# Fitting a nanobody to GrpE

The nanobody covers a surface of strands and loops on GrpE, a protein from the Patescibacteria group. The strands supply a largely hydrophobic patch, and the surrounding surface carries both acidic and basic side chains. All structures and binding outcomes here come from computation, with nothing measured.

Target sequence: MKKQKNLEKIKDLEEKLKRALADYDNLEKRVLRERQNFIEQANASLLDKVLASVDDLDLCQKHLKDKGLKIALESLMNVLESEGVEKMRVKGVKFDPEKMDAAEVIKGERNKVVEVVKNGYLLNNSVLRPAKVKVGAGERK

Starting nanobody sequence: QVQLQESGGGLVQAGGSLRLSCAASGNTVSDYANGWYRQAPGKEREFVAAILDDGSTYYADSVKGRFTISRDNAKNTVYLQMNSLKPEDTAVYYCASDLKEYWGQGTQVTVSS

The two are predicted to dock like this:
Amino acid sequence: MKKQKNLEKIKDLEEKLKRALADYDNLEKRVLRERQNFIEQANASLLDKVLASVDDLDLCQKHLKDKGLKIALESLMNVLESEGVEKMRVKGVKFDPEKMDAAEVIKGERNKVVEVVKNGYLLNNSVLRPAKVKVGAGERK
Amino acid sequence: QVQLQESGGGLVQAGGSLRLSCAASGNTVSDYANGWYRQAPGKEREFVAAILDDGSTYYADSVKGRFTISRDNAKNTVYLQMNSLKPEDTAVYYCASDLKEYWGQGTQVTVSS
Repeated sequence: MKKQKNLEKIKDLEEKLKRALADYDNLEKRVLRERQNFIEQANASLLDKVLASVDDLDLCQKHLKDKGLKIALESLMNVLESEGVEKMRVKGVKFDPEKMDAAEVIKGERNKVVEVVKNGYLLNNSVLRPAKVKVGAGERK
Repeated sequence: QVQLQESGGGLVQAGGSLRLSCAASGNTVSDYANGWYRQAPGKEREFVAAILDDGSTYYADSVKGRFTISRDNAKNTVYLQMNSLKPEDTAVYYCASDLKEYWGQGTQVTVSS
């Protein structure tokens, strides 16, 4: 009788241990996923702010047309690319509201991007900043 | 000769709604791209919304989800339904036809906080 009661108690404790270990494993997996998501969110905010400065430097280069600034901008873009940033190539592409914001509708091929006002960027295949574009109205009837 | 007449502007409290109308004469609204633009004091006129001849619609980021452009071909009229208005939406609103070839006189929208 005492031996049988102890065996039942051991089995109950083993079942509780297995449950606790499974819960710990699930918690550990969740914490790792949440940590990765947090890191990506923090980087996204910083990178978005950096892109505003990149826009300003692009305007400076358009005005100055300086070879030194061009090289510096290319170097900066290479660093951003190494962190997972990718510039969208949208000129001539069909307007996509998930990746683009309309700045205006102008003369050009209907529903296609005619002009890029502000570059859009992806971060790890997600939209970091949509492109700002002018869309074609189509042929005048 | 093409003429555009805006109406529906006024004073409204933040969070409120207005519907602007642009009645056109001298052309057919469904044959052209039509749009709404706005100009706040001291600022350049900016794009708000457009509707193309095929019915496709486009919105500025600042109004997306809150404003809806539409048209009624029988009345030859273009509309701008403005919901969830904010003080920064305060401006004179202009309708335009045929890629800004023709403009209305404008209607004042004032959103108080």

Numbering runs sequentially along each chain, without an antibody scheme. Each mutant is made from the running best, initially the starting nanobody, and compared with it.

## Mutant 1: L99->Q

Will the target be bound less tightly after L99->Q?

Prediction: No, about equally tightly. In the binder's CDR3, L99 lies against target V105, I106, K107 and A137. Glutamine keeps K107 and A137, gives up the other hydrophobic contacts and hydrogen-bonds to the backbone of target G138. The polar gain may offset the lost packing. The running best keeps leucine.

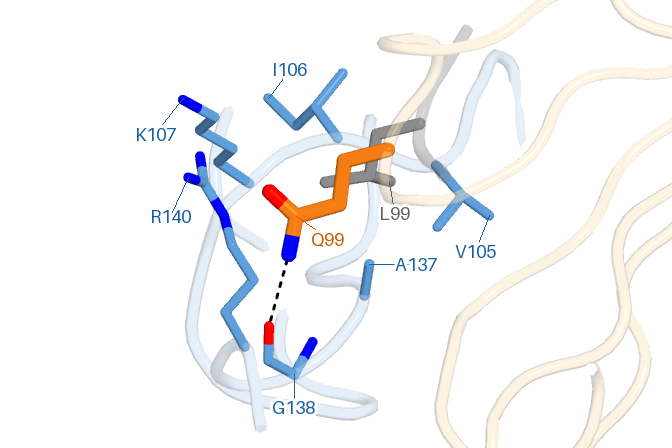
L99->Q beside target V105, I106, K107, A137 and G138, with the old side chain gray, the new one orange and target residues blue. In every panel, a dashed line is a polar contact in that particular model; the text goes by what most predictions agree on, which may be fewer bonds.

## Mutant 2: Y32->M

What is the expected binding outcome of Y32->M relative to the running best?

Prediction: Likely improved. The CDR1 tyrosine only grazes target R140, whereas methionine rests against both E139 and R140. Binder D31 also gains a backbone-to-backbone hydrogen bond with target K141. The flexible side chain may help CDR1 settle against this target loop. Y32->M is carried forward.

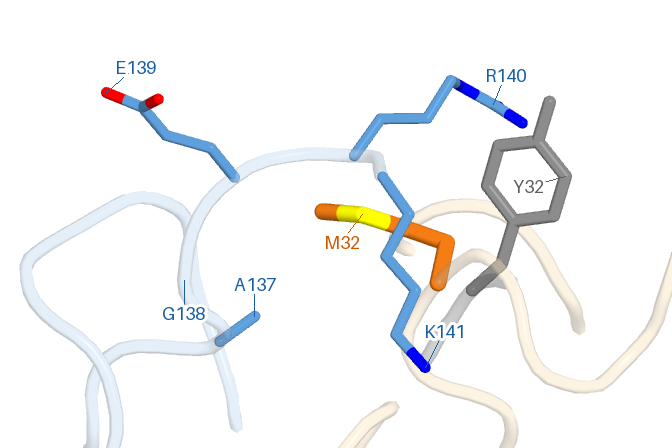
Y32->M near target E139, R140 and K141.

## Mutant 3: L52->F

Thinking about L52->F for the binder: is it worth it?

Prediction: Probably not; binding is predicted to fall sharply. L52 in CDR2 sits against the small target residue A137. With phenylalanine, no reliable binding arrangement emerges, so there are no new contacts to read. The ring may be too large for the space. Leucine stays.

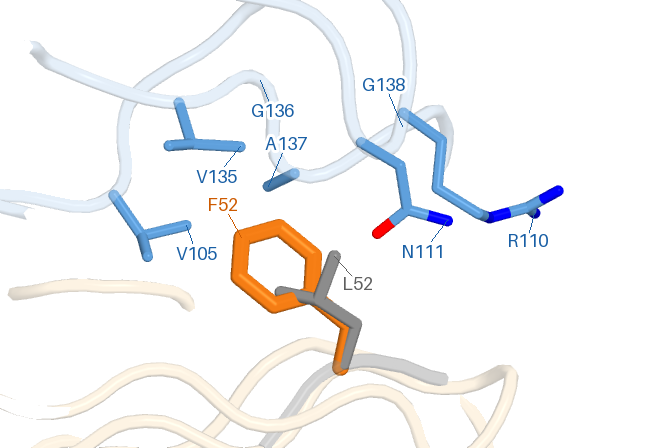
L52->F laid onto the earlier design's pose, near target V105, N111 and A137.

## Mutant 4: S56->Y

What consequence does S56->Y have for binding to the target?

Prediction: Binding becomes much weaker. S56 in CDR2 hydrogen-bonds to target N111, while tyrosine merely brushes F95 and N111. Binder D54 also loses its hydrogen bond to N111, and binder L99 slips off target V105. The rigid ring seems to disturb the fit while adding little packing. The substitution is dropped.

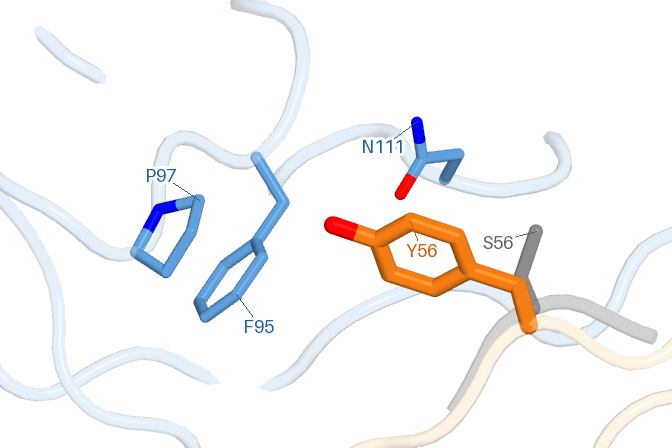
S56->Y near target F95, P97 and N111.

## Mutant 5: L52->Y

Judging the L52->Y mutant, does binding to the target drop?

Prediction: Yes, it drops steeply. Leucine's contact with target A137 gives way to a complex that cannot be modelled with confidence. Tyrosine fares like phenylalanine, which suggests that an aromatic ring fits poorly here, with or without a hydroxyl. The running best is unchanged.

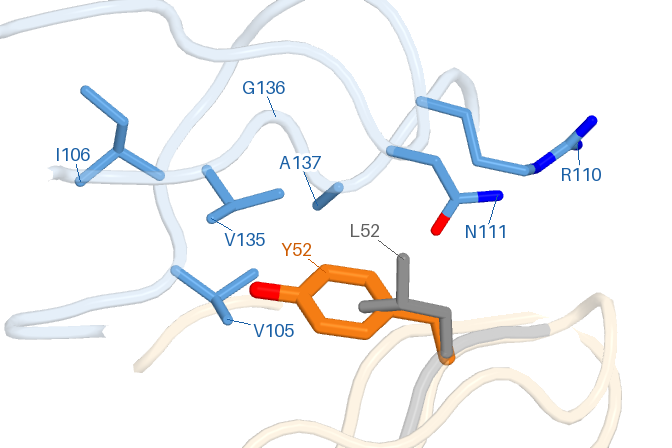
L52->Y laid onto the earlier design's pose, near target V105, G136 and A137.

## Mutant 6: S30->L + D98->E

Will the target be bound less tightly after S30->L + D98->E?

Prediction: Yes, less tightly. In CDR3, glutamate preserves the packing and salt bridge that D98 makes with target R140. In CDR1, serine's light touch on target K141 gives way to a leucine with no stable partner. K141 also loses its backbone hydrogen bond with binder D31 and its packing with binder D53. That loosening may explain the decline, but neither substitution can be blamed separately. Neither is kept.

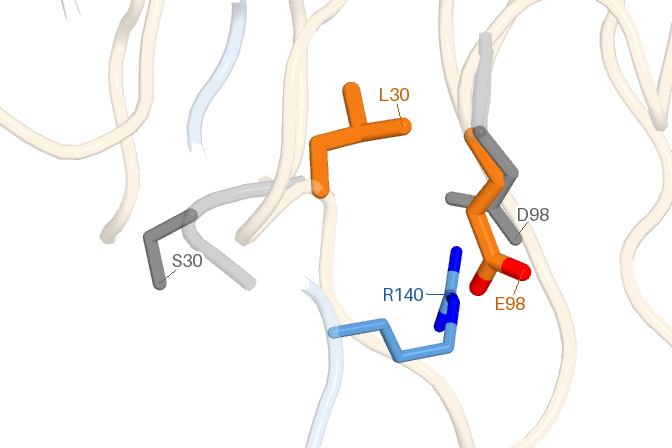
S30->L + D98->E, with target R140.

## Mutant 7: L52->N + S56->T

How is L52->N + S56->T expected to bind relative to the running best?

Prediction: Likely severely impaired. These CDR2 positions previously supplied packing against target A137 and a hydrogen bond to target N111; the mutant finds no dependable placement. Asparagine puts a polar amide at a hydrophobic contact, and threonine adds a branch near the backbone. Either could be responsible, and both are discarded.

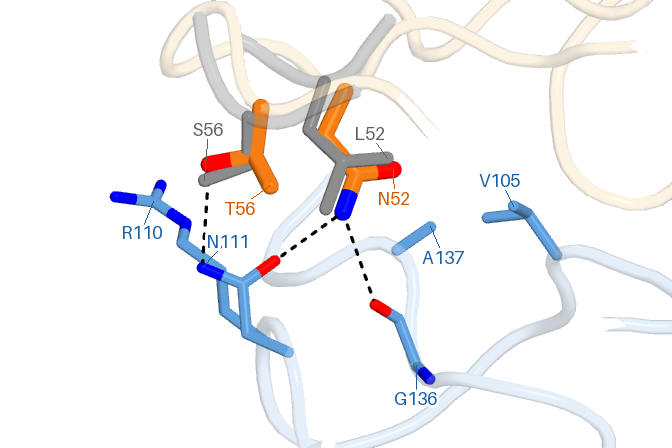
L52->N + S56->T near target V105, N111 and A137.

## Mutant 8: D98->Y

Is D98->Y worth making in the binder?

Prediction: Probably not; a large loss of binding is predicted. D98 lies against target R140 and pairs with its positive charge. Tyrosine is bulky and cannot form that salt bridge, and the mutant's position on the target becomes uncertain. Lost charge, added size or both may be the cause. Aspartate stays.

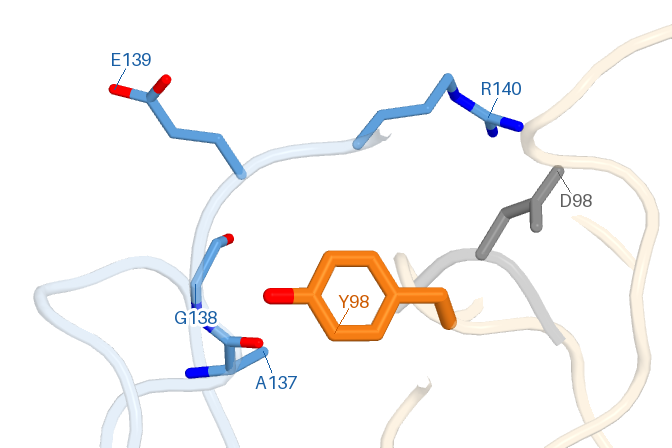
D98->Y laid onto the earlier design's pose, near target E139 and R140.

## Mutant 9: S56->L

What does S56->L do to the binder's hold on the target?

Prediction: Binding becomes stronger. Leucine trades serine's hydrogen bond to target N111 for packing against the same residue. Binder D54 loses its hydrogen bond to N111, as it did with tyrosine at 56, so these bonds appear dispensable. Leucine probably fits this surface more closely than the larger ring does. S56->L joins the running best.

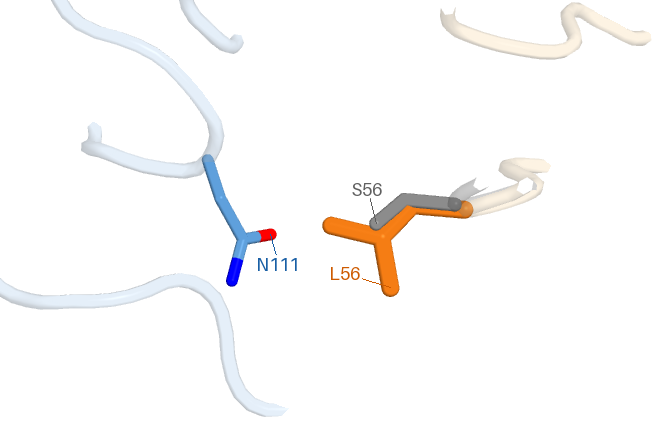
S56->L beside target N111.

## Mutant 10: A50->P + K100->D

Does binding to the target drop with A50->P + K100->D?

Prediction: Yes, it drops heavily. Binder A50 in CDR2 touches target V105, and binder K100 in CDR3 forms a salt bridge with target E104. The mutant yields no trustworthy complex. Aspartate would face a like charge, and proline could distort the backbone, but their effects cannot be separated. Neither is carried forward.

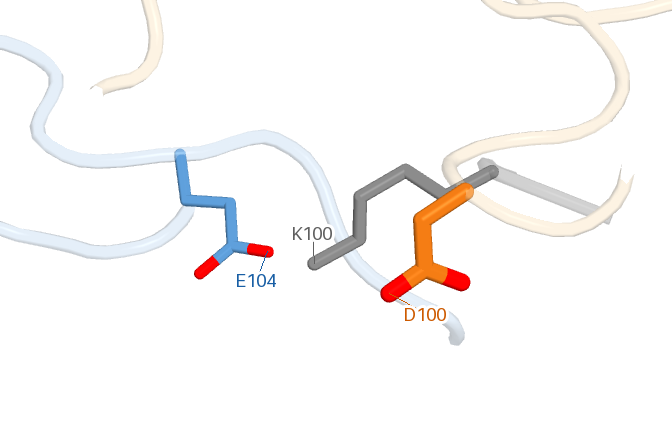
K100->D from this mutant laid onto the earlier design's pose, beside target E104.

## Mutant 11: A33->L

Will the target be bound less tightly after A33->L?

Prediction: Yes, much less tightly. A33 in CDR1 just reaches target V105 and A137. Leucine presses against V105, but binder L99 loses its contact there and binder D53 no longer lies against target K141. The larger side chain may crowd its neighbours, so that a new hydrophobic contact comes at the expense of the overall fit. Alanine stays.

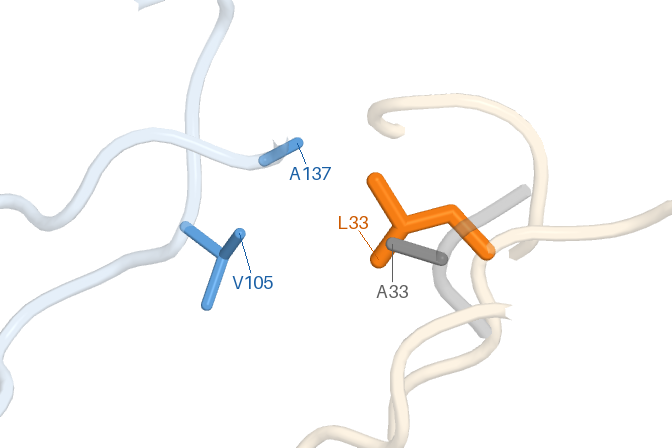
A33->L near target V105 and A137.

## Mutant 12: S30->Y + L52->F

What binding outcome is expected for S30->Y + L52->F against the running best?

Prediction: Likely greatly impaired. In the running best, S30 makes a backbone hydrogen bond to target K141 and L52 meets target A137. With both rings present, no convincing bound arrangement appears. L52->F alone was already predicted to be very damaging, so this says little about tyrosine at 30. Both are dropped.

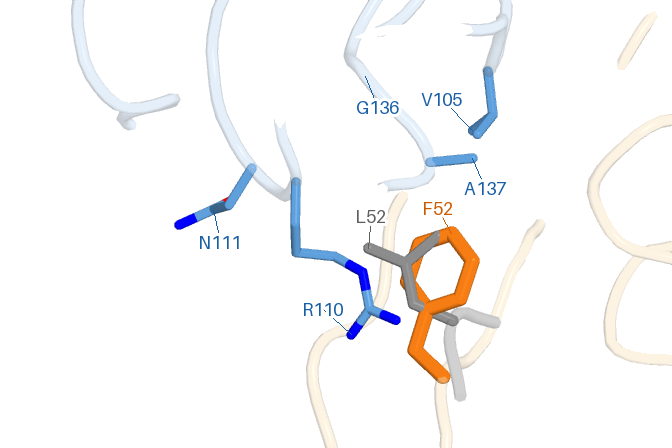
L52->F from this mutant near target V105, N111 and A137.

## Mutant 13: D31->E + M32->Y

Thinking about D31->E + M32->Y for the binder: is it worth it?

Prediction: Probably, yes. A gain in binding is predicted. E31 keeps the backbone hydrogen bond with target K141. Where methionine was by now touching only target R140, the restored tyrosine spreads across A137, E139 and R140. Binder E101 in CDR3 also gains a salt bridge with R140.

Tyrosine made little contact in the starting design, so its value seems to depend on its surroundings, which now include E31 and L56. Neither substitution earns the credit alone, and both are carried forward.

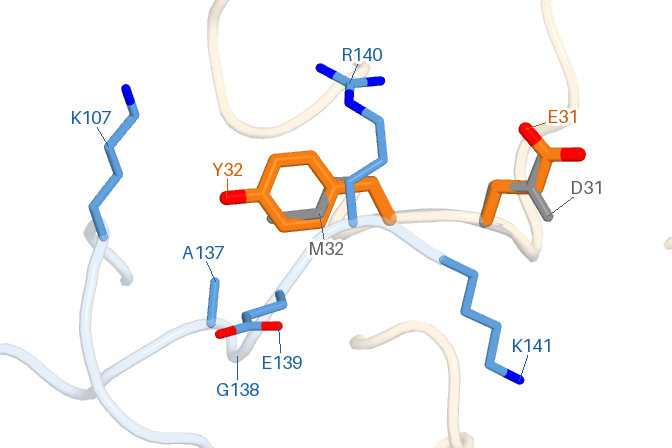
D31->E + M32->Y beside target A137, E139, R140 and K141.

## Mutant 14: D54->T + L99->Q

What consequence does D54->T + L99->Q have for binding?

Prediction: Binding becomes far weaker. Threonine in CDR2 still touches target R110 but loses aspartate's salt bridge, and Q99 retains only target K107. Binder F47 gains contact with target V105, and binder L52 with R110. However, binder E31 loses its bond to target K141, and binder Y32 leaves target A137 and E139. L99->Q was roughly neutral earlier, which casts suspicion on D54->T, although the background has changed. Neither is kept.

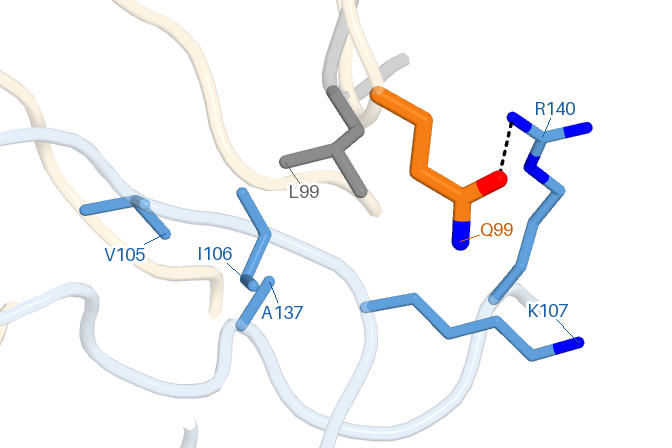
L99->Q from this mutant near target V105, I106, K107 and A137.

## Mutant 15: D54->L

Judging the D54->L mutant, does binding to the target drop?

Prediction: Yes, it drops sharply. Leucine stays against target R110 without the salt bridge. Again binder E31 loses its bond to target K141, and binder Y32 loses target A137 and E139. The shared pattern suggests that the charge pair helps hold the target loop where CDR1 can reach it. Aspartate stays.

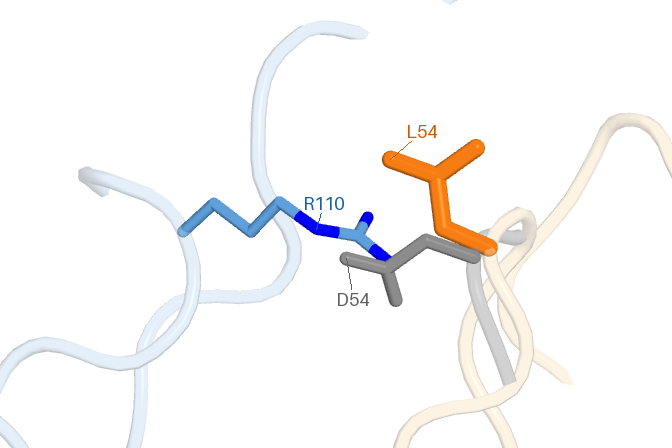
D54->L beside target R110.

## The best design and what GrpE wants

The overall best is mutant 13, which differs from the start by D31->E + S56->L. Its interface is modelled with confidence, and it is predicted to bind far better than the starting nanobody.

Final sequence: QVQLQESGGGLVQAGGSLRLSCAASGNTVSEYANGWYRQAPGKEREFVAAILDDGLTYYADSVKGRFTISRDNAKNTVYLQMNSLKPEDTAVYYCASDLKEYWGQGTQVTVSS

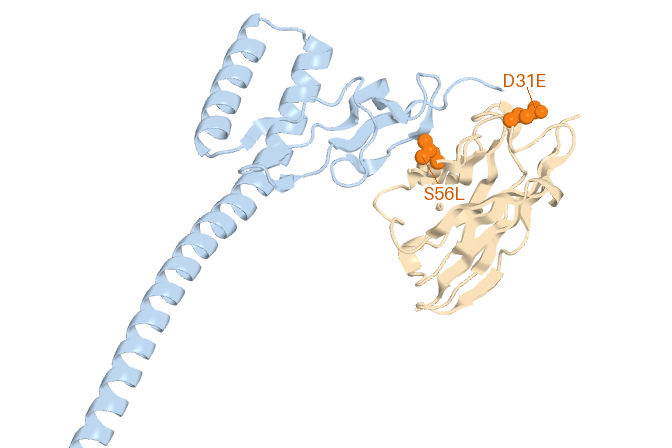
The whole final complex, with the target pale blue, the binder pale orange and side chains that differ from the start as orange spheres.

The predictions favor acidic binder residues facing the target's arginines: D53 and D54 at R110, and D98 and E101 at R140. Binder K100 and framework K64 answer target E104 and D101. Of these pairings, the evidence is most direct for D54.

Around target V105 and A137, they favor modest nonpolar side chains: alanine at binder 33 and 50, and leucine at 52 and 99, though glutamine at 99 was tolerated on its own. Binder L56 covers target N111, while the untested F47 and Y58 contact the strands. In CDR1, E31 together with Y32 suits the target loop from A137 to K141.

The predictions argue against aromatic rings at binder 52, 56 and 98, extra bulk at 33, and removing the charge at 54.